Engineer: The target is a bacterial nuclease, with this sequence: MAMTPEGKVKKKIVEQLKALGCYYFFPATGGYGKSGVPDIVGCYNGKFFGIECKAGKNTPTALQEKNLREISEAYGIACVVNEDNMNDIKQILGG

The starting minibinder is: MEDEEVELSAEDALMIMRKMASLQVRLRTEPKEKLEKEFEEAAKKEKNPEFARVGMKMFKAIMEKS

Predicted starting complex, target first:
């Protein structure tokens, strides 16, 4: 099956997470906007993280932003990743 | 190829996220051994094996560097 643009961003992120050797998982995202849970959740260097994958000019929904903020407030790493920064995952997660 | 990618329901993922957020906040002020004991006891009671597995993996990853 052809991958969506957002799916291509997610694939690029996962390649880097595998190279980093960190644990991650995928919250189910079948219903857009129901929970706003990040597309990828994991842990790197003892800090849990949440990554929201976007394509092009798309931005997080209010629920997605809320969940990302809660991660940051708990001393985790929350980020939005698109084609502009999808190759910088190690830097984004604190190197 | 074997796949390390794991999916959880949105509800279970949110619960994992809440537990990890709580853990990271509590690690700043509470002894590591106390939190390890609490997590291990909670894991014994967990009925959902995939939730328990993901929770254990996340817990160990955070505690390894704390």
């Amino acid at each position: 099956m052809a991958m969506t643009p957002e799916g291509k961003v997610k694939k690029k992120i996962v390649e880097q997470l595998k190279a980093l050797g960190c644990y991650y998982f995928f919250p189910a995202t079948g219903g857009y906007g129901k929970s706003g849970v990040p597309d990828i959740v994991g842990c790197y260097n003892g800090k849990f993280f949440g990554i929201e994958c976007k394509a092009g000019k798309n931005t997080p929904t209010a629920l997605q932003e809320k969940n990302l903020r809660e991660i940051s407030e708990a001393y985790g790493i929350a980020c939005v990743v698109n084609e502009d920064n999808m190759n910088d995952i190690k830097q984004i997660l604190g190197g | 190829m074997e796949d390390e990618e794991v999916e959880l329901s949105a509800e279970d993922a949110l619960m994992i996220m809440r537990k990890m957020a709580s853990l990271q906040v509590r690690l700043r002020t509470e002894p590591k051994e106390k939190l390890e004991k609490e997590f291990e006891e909670a894991a014994k009671k967990e009925k959902n094996p995939e939730f328990a597995r993901v929770g254990m993996k996340m817990f160990k990853a955070i505690m390894e560097k704390s």

Analyst: All the structures and binding outcomes here are computed predictions, not measurements.

Engineer: With aspartate in place of Met20 and serine in place of Gln24, would the binder hold the target more firmly?

Analyst: No, far less firmly, by prediction. In the binder's first helix, both original residues lie against the target's Phe48, and Gln24 hydrogen-bonds to the backbone of target Phe48 and Ala74. The mutant has no reliable pose. A charge beside an aromatic ring and a serine too short for those bonds could each contribute.

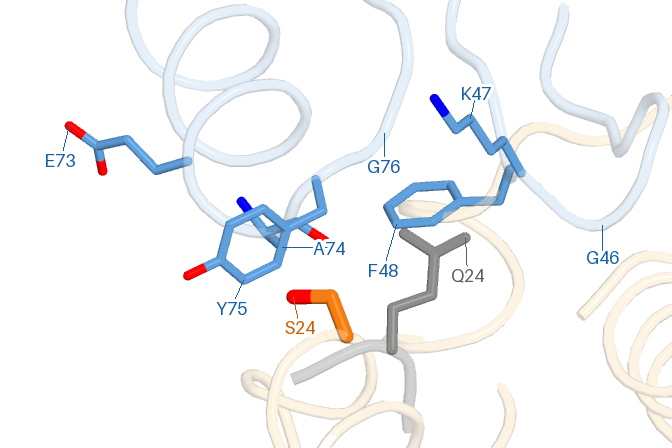
Serine in place of Gln24, overlaid on the earlier pose near target Phe48 and Ala74, with the old side chain gray, the new orange and target residues blue. The close-ups each come from a single predicted structure, whose polar contacts are dashed; some don't hold up in repeat predictions, and the text doesn't count them.

Engineer: Does tyrosine in place of Glu5 weaken or strengthen the grip?

Analyst: It weakens the predicted grip. Glu5, in the binder's opening loop, touches target Tyr24 and Phe26 and forms a salt bridge with Lys18. Tyrosine keeps only Phe26. Binder Asp3 takes over the bridge and Glu4 engages target Tyr23, but Val6 loses its backbone bond to target Phe26, suggesting that the ring displaces the loop.

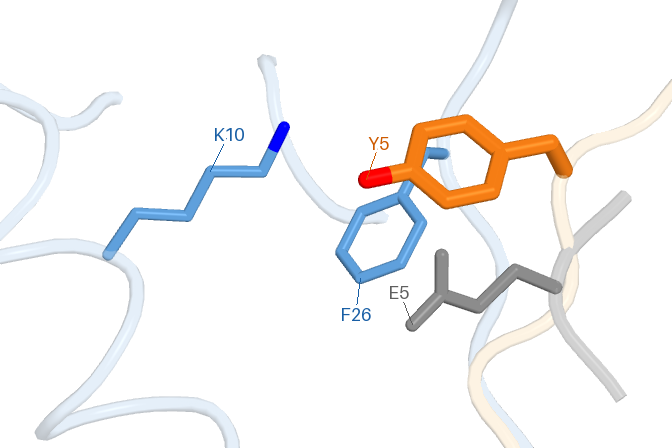
Tyrosine in place of Glu5 near target Lys10 and Phe26, with the old binder overlaid on the new pose.

Engineer: Is a mutant with valine in place of Gln24 and phenylalanine in place of Val54 worth making for tighter binding?

Analyst: No, it is predicted to bind far worse, with no dependable pose. Valine cannot make Gln24's side-chain hydrogen bonds, and phenylalanine may crowd the spot where Val54, in the binder's third helix, meets target Tyr23 and Phe25. Either could be responsible.

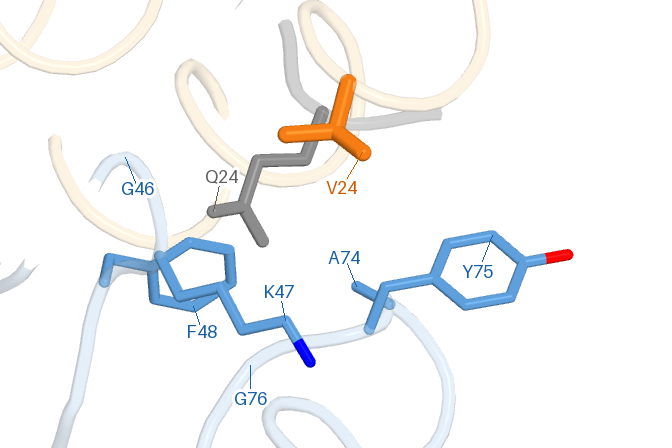
Valine in place of Gln24, near target Phe48, Ala74 and Tyr75.

Engineer: Would lysine in place of Met20 and isoleucine in place of Val25 give a firmer hold?

Analyst: No, the computed hold is far weaker, and the pose is uncertain. Isoleucine adds little bulk where Val25 meets target Ala74 and Tyr75. Lysine's charge against target Phe48 seems the likelier problem, though the effects aren't separated.

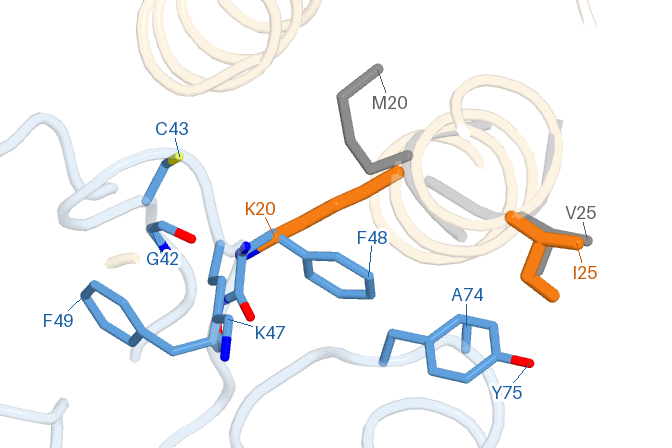
Isoleucine in place of Val25 and lysine in place of Met20, overlaid on the earlier pose near target Phe48, Ala74 and Tyr75.

Engineer: What does glutamine in place of Met58 do to the grip?

Analyst: It weakens it greatly in the prediction. From the third helix, Met58 covers target Tyr23, Phe25, Gly42 and Cys43. Glutamine reaches all but Cys43, and binder Glu7 also leaves target Phe26. The side chains are similar in size, so this largely nonpolar patch probably suits a polar amide poorly.

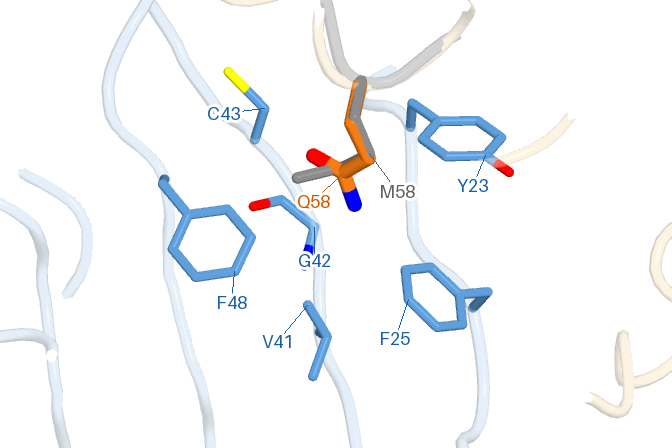
Glutamine in place of Met58, among target Tyr23, Phe25, Gly42 and Cys43.

Engineer: Should I make the mutant with lysine in place of Met20 and tyrosine in place of Arg28?

Analyst: No, expect far worse binding. Arg28 originally rests on target Tyr75, but without a credible pose I can't say what tyrosine does there. Every mutant so far with a charge at binder position 20 fares badly, which suggests that target Phe48 prefers a nonpolar partner, although each carries a second mutation.

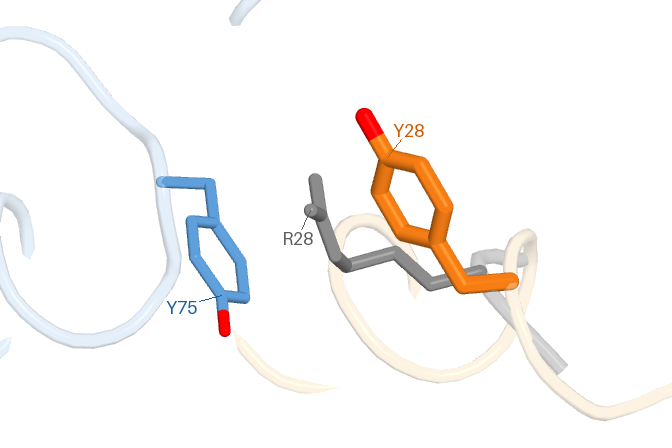
Tyrosine in place of Arg28, overlaid on the earlier pose beside target Tyr75.

Engineer: Would the binder hold tighter with glutamine in place of Glu7 and serine in place of Ala21?

Analyst: No, the modelled hold is about the same. Serine is small enough to keep alanine's contact with target Phe48. In the loop, Gln7 gives up Glu7's contact with target Phe26, and binder Leu8 loses its backbone bond to that residue, apparently at little net cost.

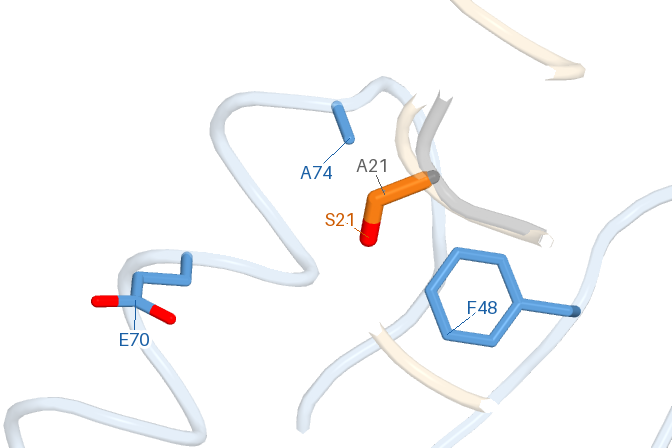
Serine in place of Ala21, near target Phe48, Glu70 and Ala74.

Engineer: Does methionine in place of Leu14 loosen or tighten the grip?

Analyst: Neither, as predicted. Both give the first helix a hydrophobic contact with target Val37. The longer methionine also reaches target Asn67, with no evident benefit.

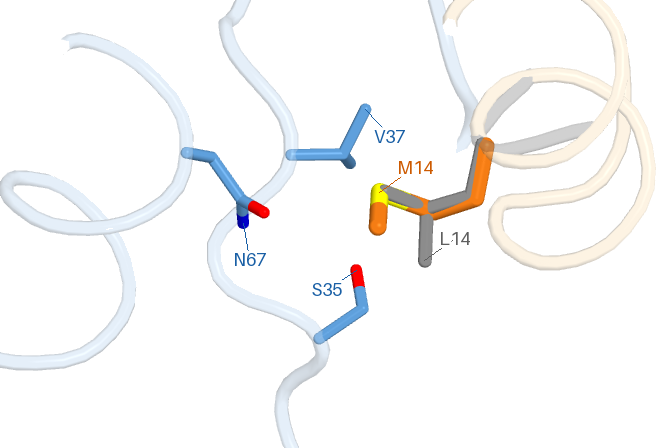
Methionine in place of Leu14, near target Val37 and Asn67.

Engineer: Is glutamate in place of Ala13 worth synthesizing?

Analyst: No, predicted binding is far worse, and no convincing pose emerges. Ala13, early in the first helix, sits against target Pro27. There is probably little room there for a longer side chain, and burying a charge would add to the cost.

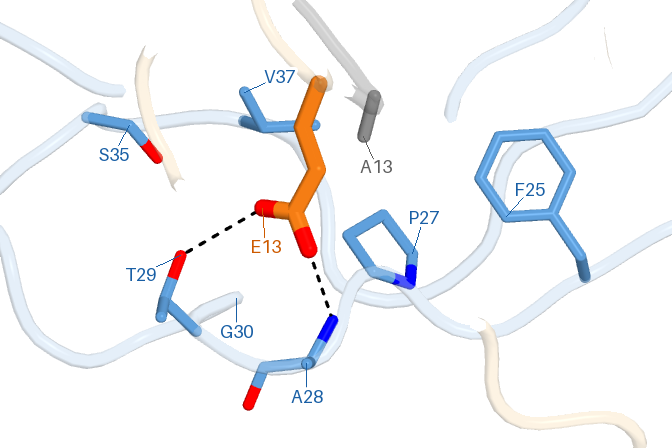
Glutamate in place of Ala13, near target Phe25, Pro27 and Val37.

Engineer: With glycine in place of Glu5 and lysine in place of Val25, would the hold be firmer?

Analyst: Yes, it is predicted to be firmer, making this the best design so far. Gly5 gives up glutamate's packing and salt bridge but bonds backbone to backbone with target Tyr24. Its flexibility may help the loop lie along that strand. Lys25 keeps valine's contacts with target Ala74 and Tyr75, presumably through its hydrocarbon stem. Neither mutation can take sole credit.

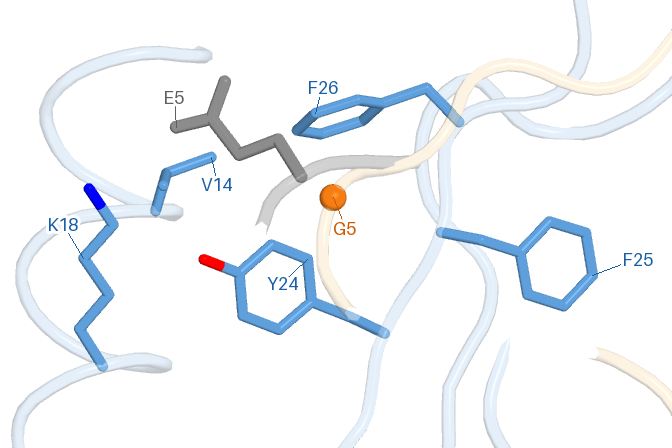
Glycine in place of Glu5, near target Lys18, Tyr24 and Phe26.

Engineer: Building on that, do asparagine in place of Gly5 and alanine in place of Leu14 weaken or strengthen the grip?

Analyst: They weaken it, according to the prediction. Asn5 touches target Phe26 but lacks glycine's backbone bond to Tyr24, while the short Ala14 only grazes target Val37, which leucine covered. Either loss could matter, and Gly5 and Leu14 stay.

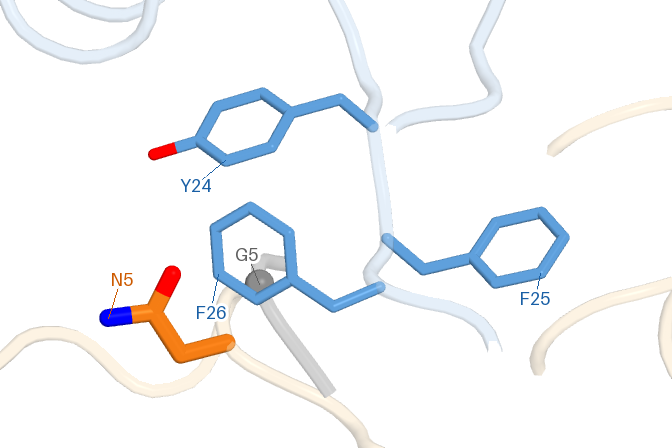
Asparagine in place of Gly5, beside target Tyr24, Phe25 and Phe26.

Engineer: Is isoleucine in place of Met17 worth making for tighter binding?

Analyst: Probably not, as computed binding looks unchanged. Met17 reaches from the first helix to target Pro38, Val41 and Ile71. The shorter isoleucine misses Pro38 but keeps the others, which appears to be enough hydrophobic contact.

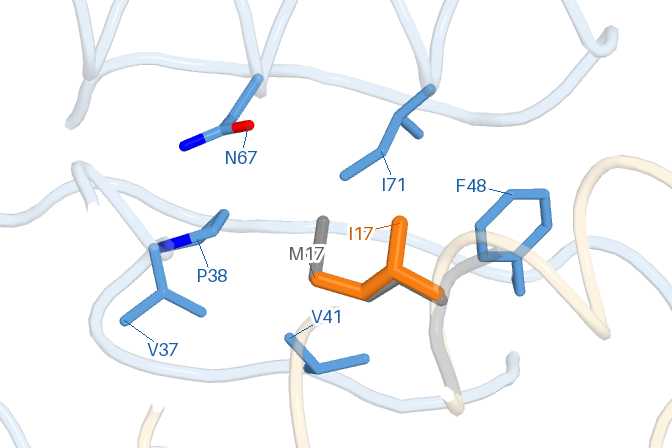
Isoleucine in place of Met17, near target Pro38, Val41 and Ile71.

Engineer: Would asparagine in place of Glu4 give a firmer hold?

Analyst: Yes, the predicted hold is firmer, and this becomes the best design so far. Glu4 just rests against target Tyr23. Asn4 touches both Tyr23 and Tyr24 and hydrogen-bonds to the backbone of target Cys22 and Tyr24. An amide can donate as well as accept hydrogen bonds, which plausibly helps anchor the loop. Binder Ala10 also gains contact with target Val37.

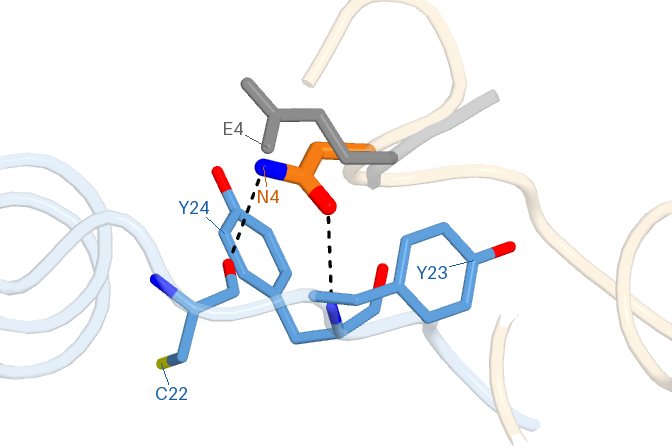
Asparagine in place of Glu4, beside target Cys22, Tyr23 and Tyr24.

Engineer: On that design, how does tyrosine in place of Lys57 affect the grip?

Analyst: The modelled grip is much weaker. Both side chains touch target Tyr23 from the third helix, but in the mutant, binder Asn4 loses that same tyrosine and its hydrogen bonds to the target backbone. The new ring may crowd it out. A salt bridge gained between binder Arg18 and target Glu70 doesn't compensate.

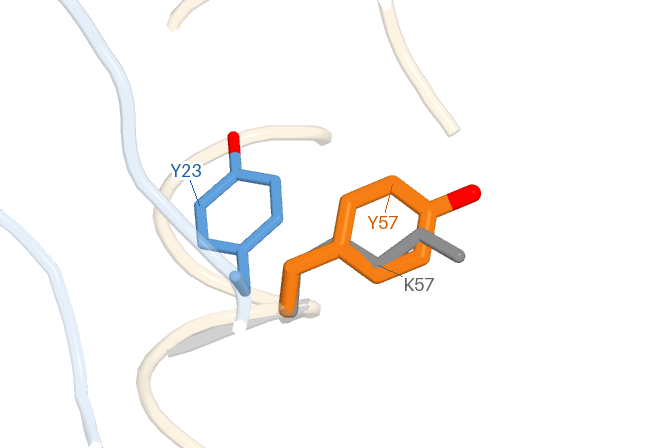
Tyrosine in place of Lys57, beside target Tyr23.

Engineer: Would I gain affinity with methionine in place of Arg53?

Analyst: Probably not, since predicted affinity is about level. Arg53, in the third helix, has no lasting contact with the target, and methionine only brushes target Tyr23. The position seems peripheral.

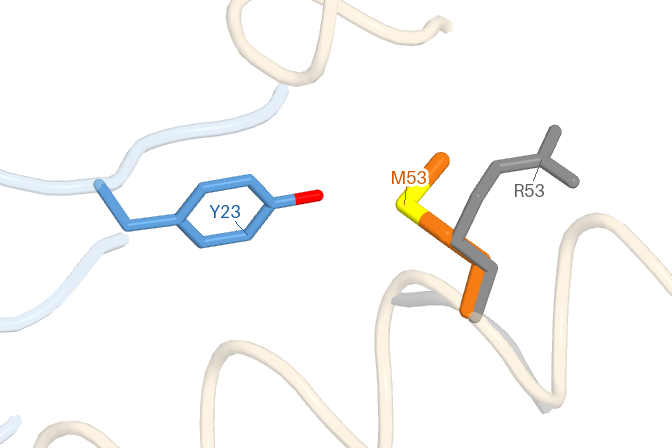
Methionine in place of Arg53, near target Tyr23.

Engineer: Would methionine in place of Leu8 hold the target more firmly?

Analyst: No, about as firmly, by prediction. Either loop residue lies against target Phe25 and bonds to the backbone of Phe26 and Ala28. Those bonds use the binder's main chain, so a similar hydrophobic side chain can preserve them.

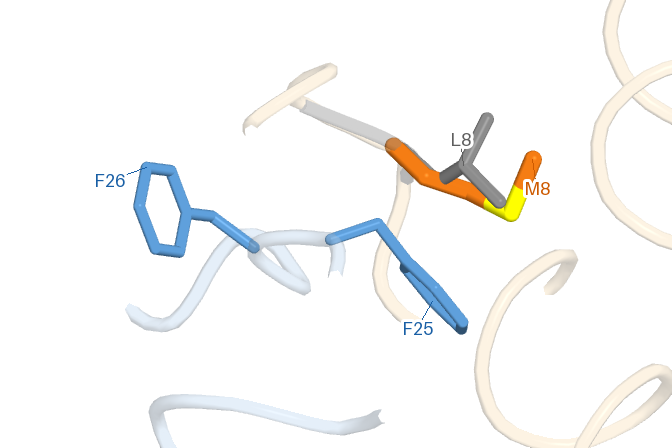
Methionine in place of Leu8, beside target Phe25 and Phe26.

Engineer: Do leucine in place of Asn4 and glutamine in place of Ile16 loosen or tighten the grip?

Analyst: They loosen the computed grip greatly. Leucine lacks asparagine's hydrogen-bonding amide and only skims the target, while binder Gly5 and Val6 lose their backbone bonds too. In the first helix, polar Gln16 abandons isoleucine's contact with target Phe25. Both mutations may contribute, and new bonds from binder Ala10 and Arg18 don't offset the losses.

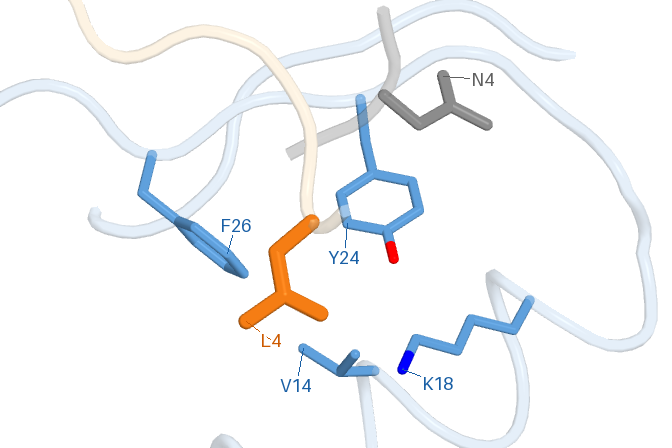
Leucine in place of Asn4 near target Lys18, Tyr24 and Phe26, with the old binder overlaid on the new pose.

Engineer: Is glutamine in place of Arg28 worth synthesizing?

Analyst: Probably not, with binding expected to stay similar. Glutamine rests on target Tyr75 as arginine does, so the charge seems dispensable. Binder Lys25 slips off that tyrosine and Ala10 off target Val37, while Met58 gains target Phe48.

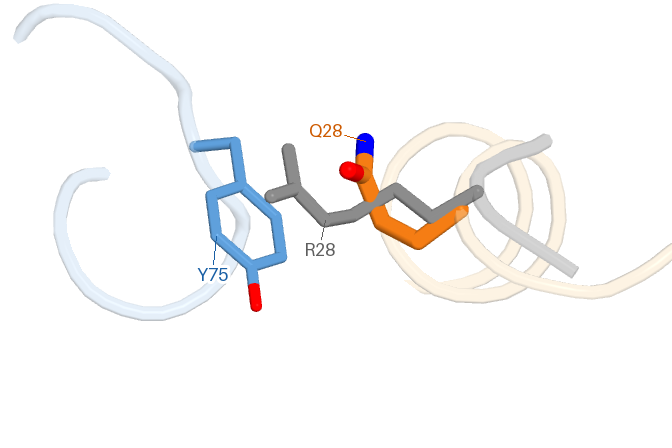
Glutamine in place of Arg28, beside target Tyr75.

Engineer: Would serine in place of Asp3 and phenylalanine in place of Ala13 give a firmer hold?

Analyst: No, the predicted hold is far weaker. Binder position 3 hardly meets the target either way. Phe13 adds target Phe25 and Val41 to alanine's Pro27 contact, but binder Asn4 loses its packing and its bond to target Cys22. The ring may shift the binder, which would fit glutamate's result at that position, though serine could contribute.

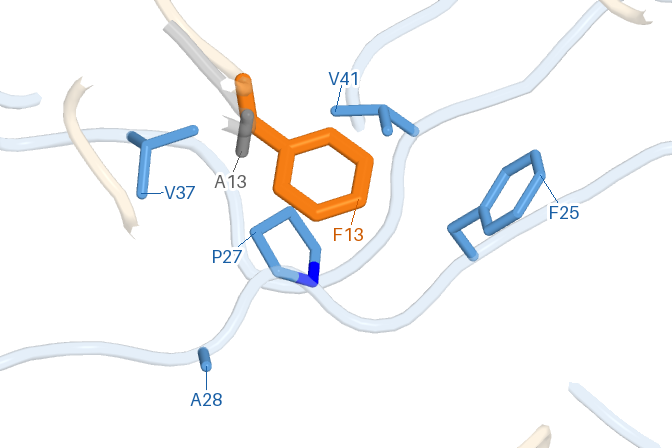
Phenylalanine in place of Ala13, among target Phe25, Pro27 and Val41.

Engineer: Which design is best overall?

Analyst: The one with asparagine in place of Glu4, glycine in place of Glu5 and lysine in place of Val25. It is predicted to bind far better than the starting design, with a confidently modelled interface. Its sequence is: MEDNGVELSAEDALMIMRKMASLQKRLRTEPKEKLEKEFEEAAKKEKNPEFARVGMKMFKAIMEKS

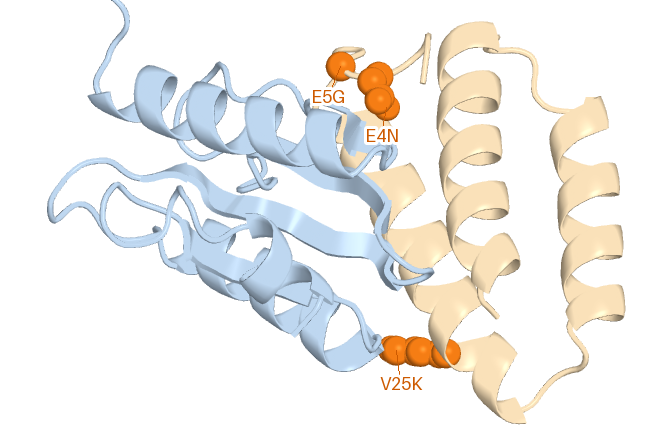
The final complex, with the target pale blue, the binder pale orange and side chains that differ from the start as orange spheres.

Engineer: What does this target want from a binder?

Analyst: The predictions favor a loop that hydrogen-bonds along the target's backbone from Cys22 to Ala28, using the binder's Asn4, Gly5, Val6 and Leu8. Asparagine at position 4 has the clearest support, since it helps as a single mutation.

They also favor nonpolar helix contacts: the binder's Ile16, Val54 and Met58 on target Phe25, Leu14 on target Val37, Met17 on target Val41 and Ile71, and Met20 on target Phe48. Methionine serves equally at binder positions 8 and 14, as does isoleucine at 17. Further along, binder Gln24 supplies hydrogen bonds to the target backbone, while Lys25 and Arg28 lie against target Tyr75.

On the binder, the predictions argue against enlarging Ala13, making position 58 polar, or placing tyrosine at 5 or 57. Charging position 20 and replacing Gln24 also look risky, though that evidence comes only from paired mutations. Extra contacts do not appear to pay when they disturb the loop's hydrogen bonds to the target.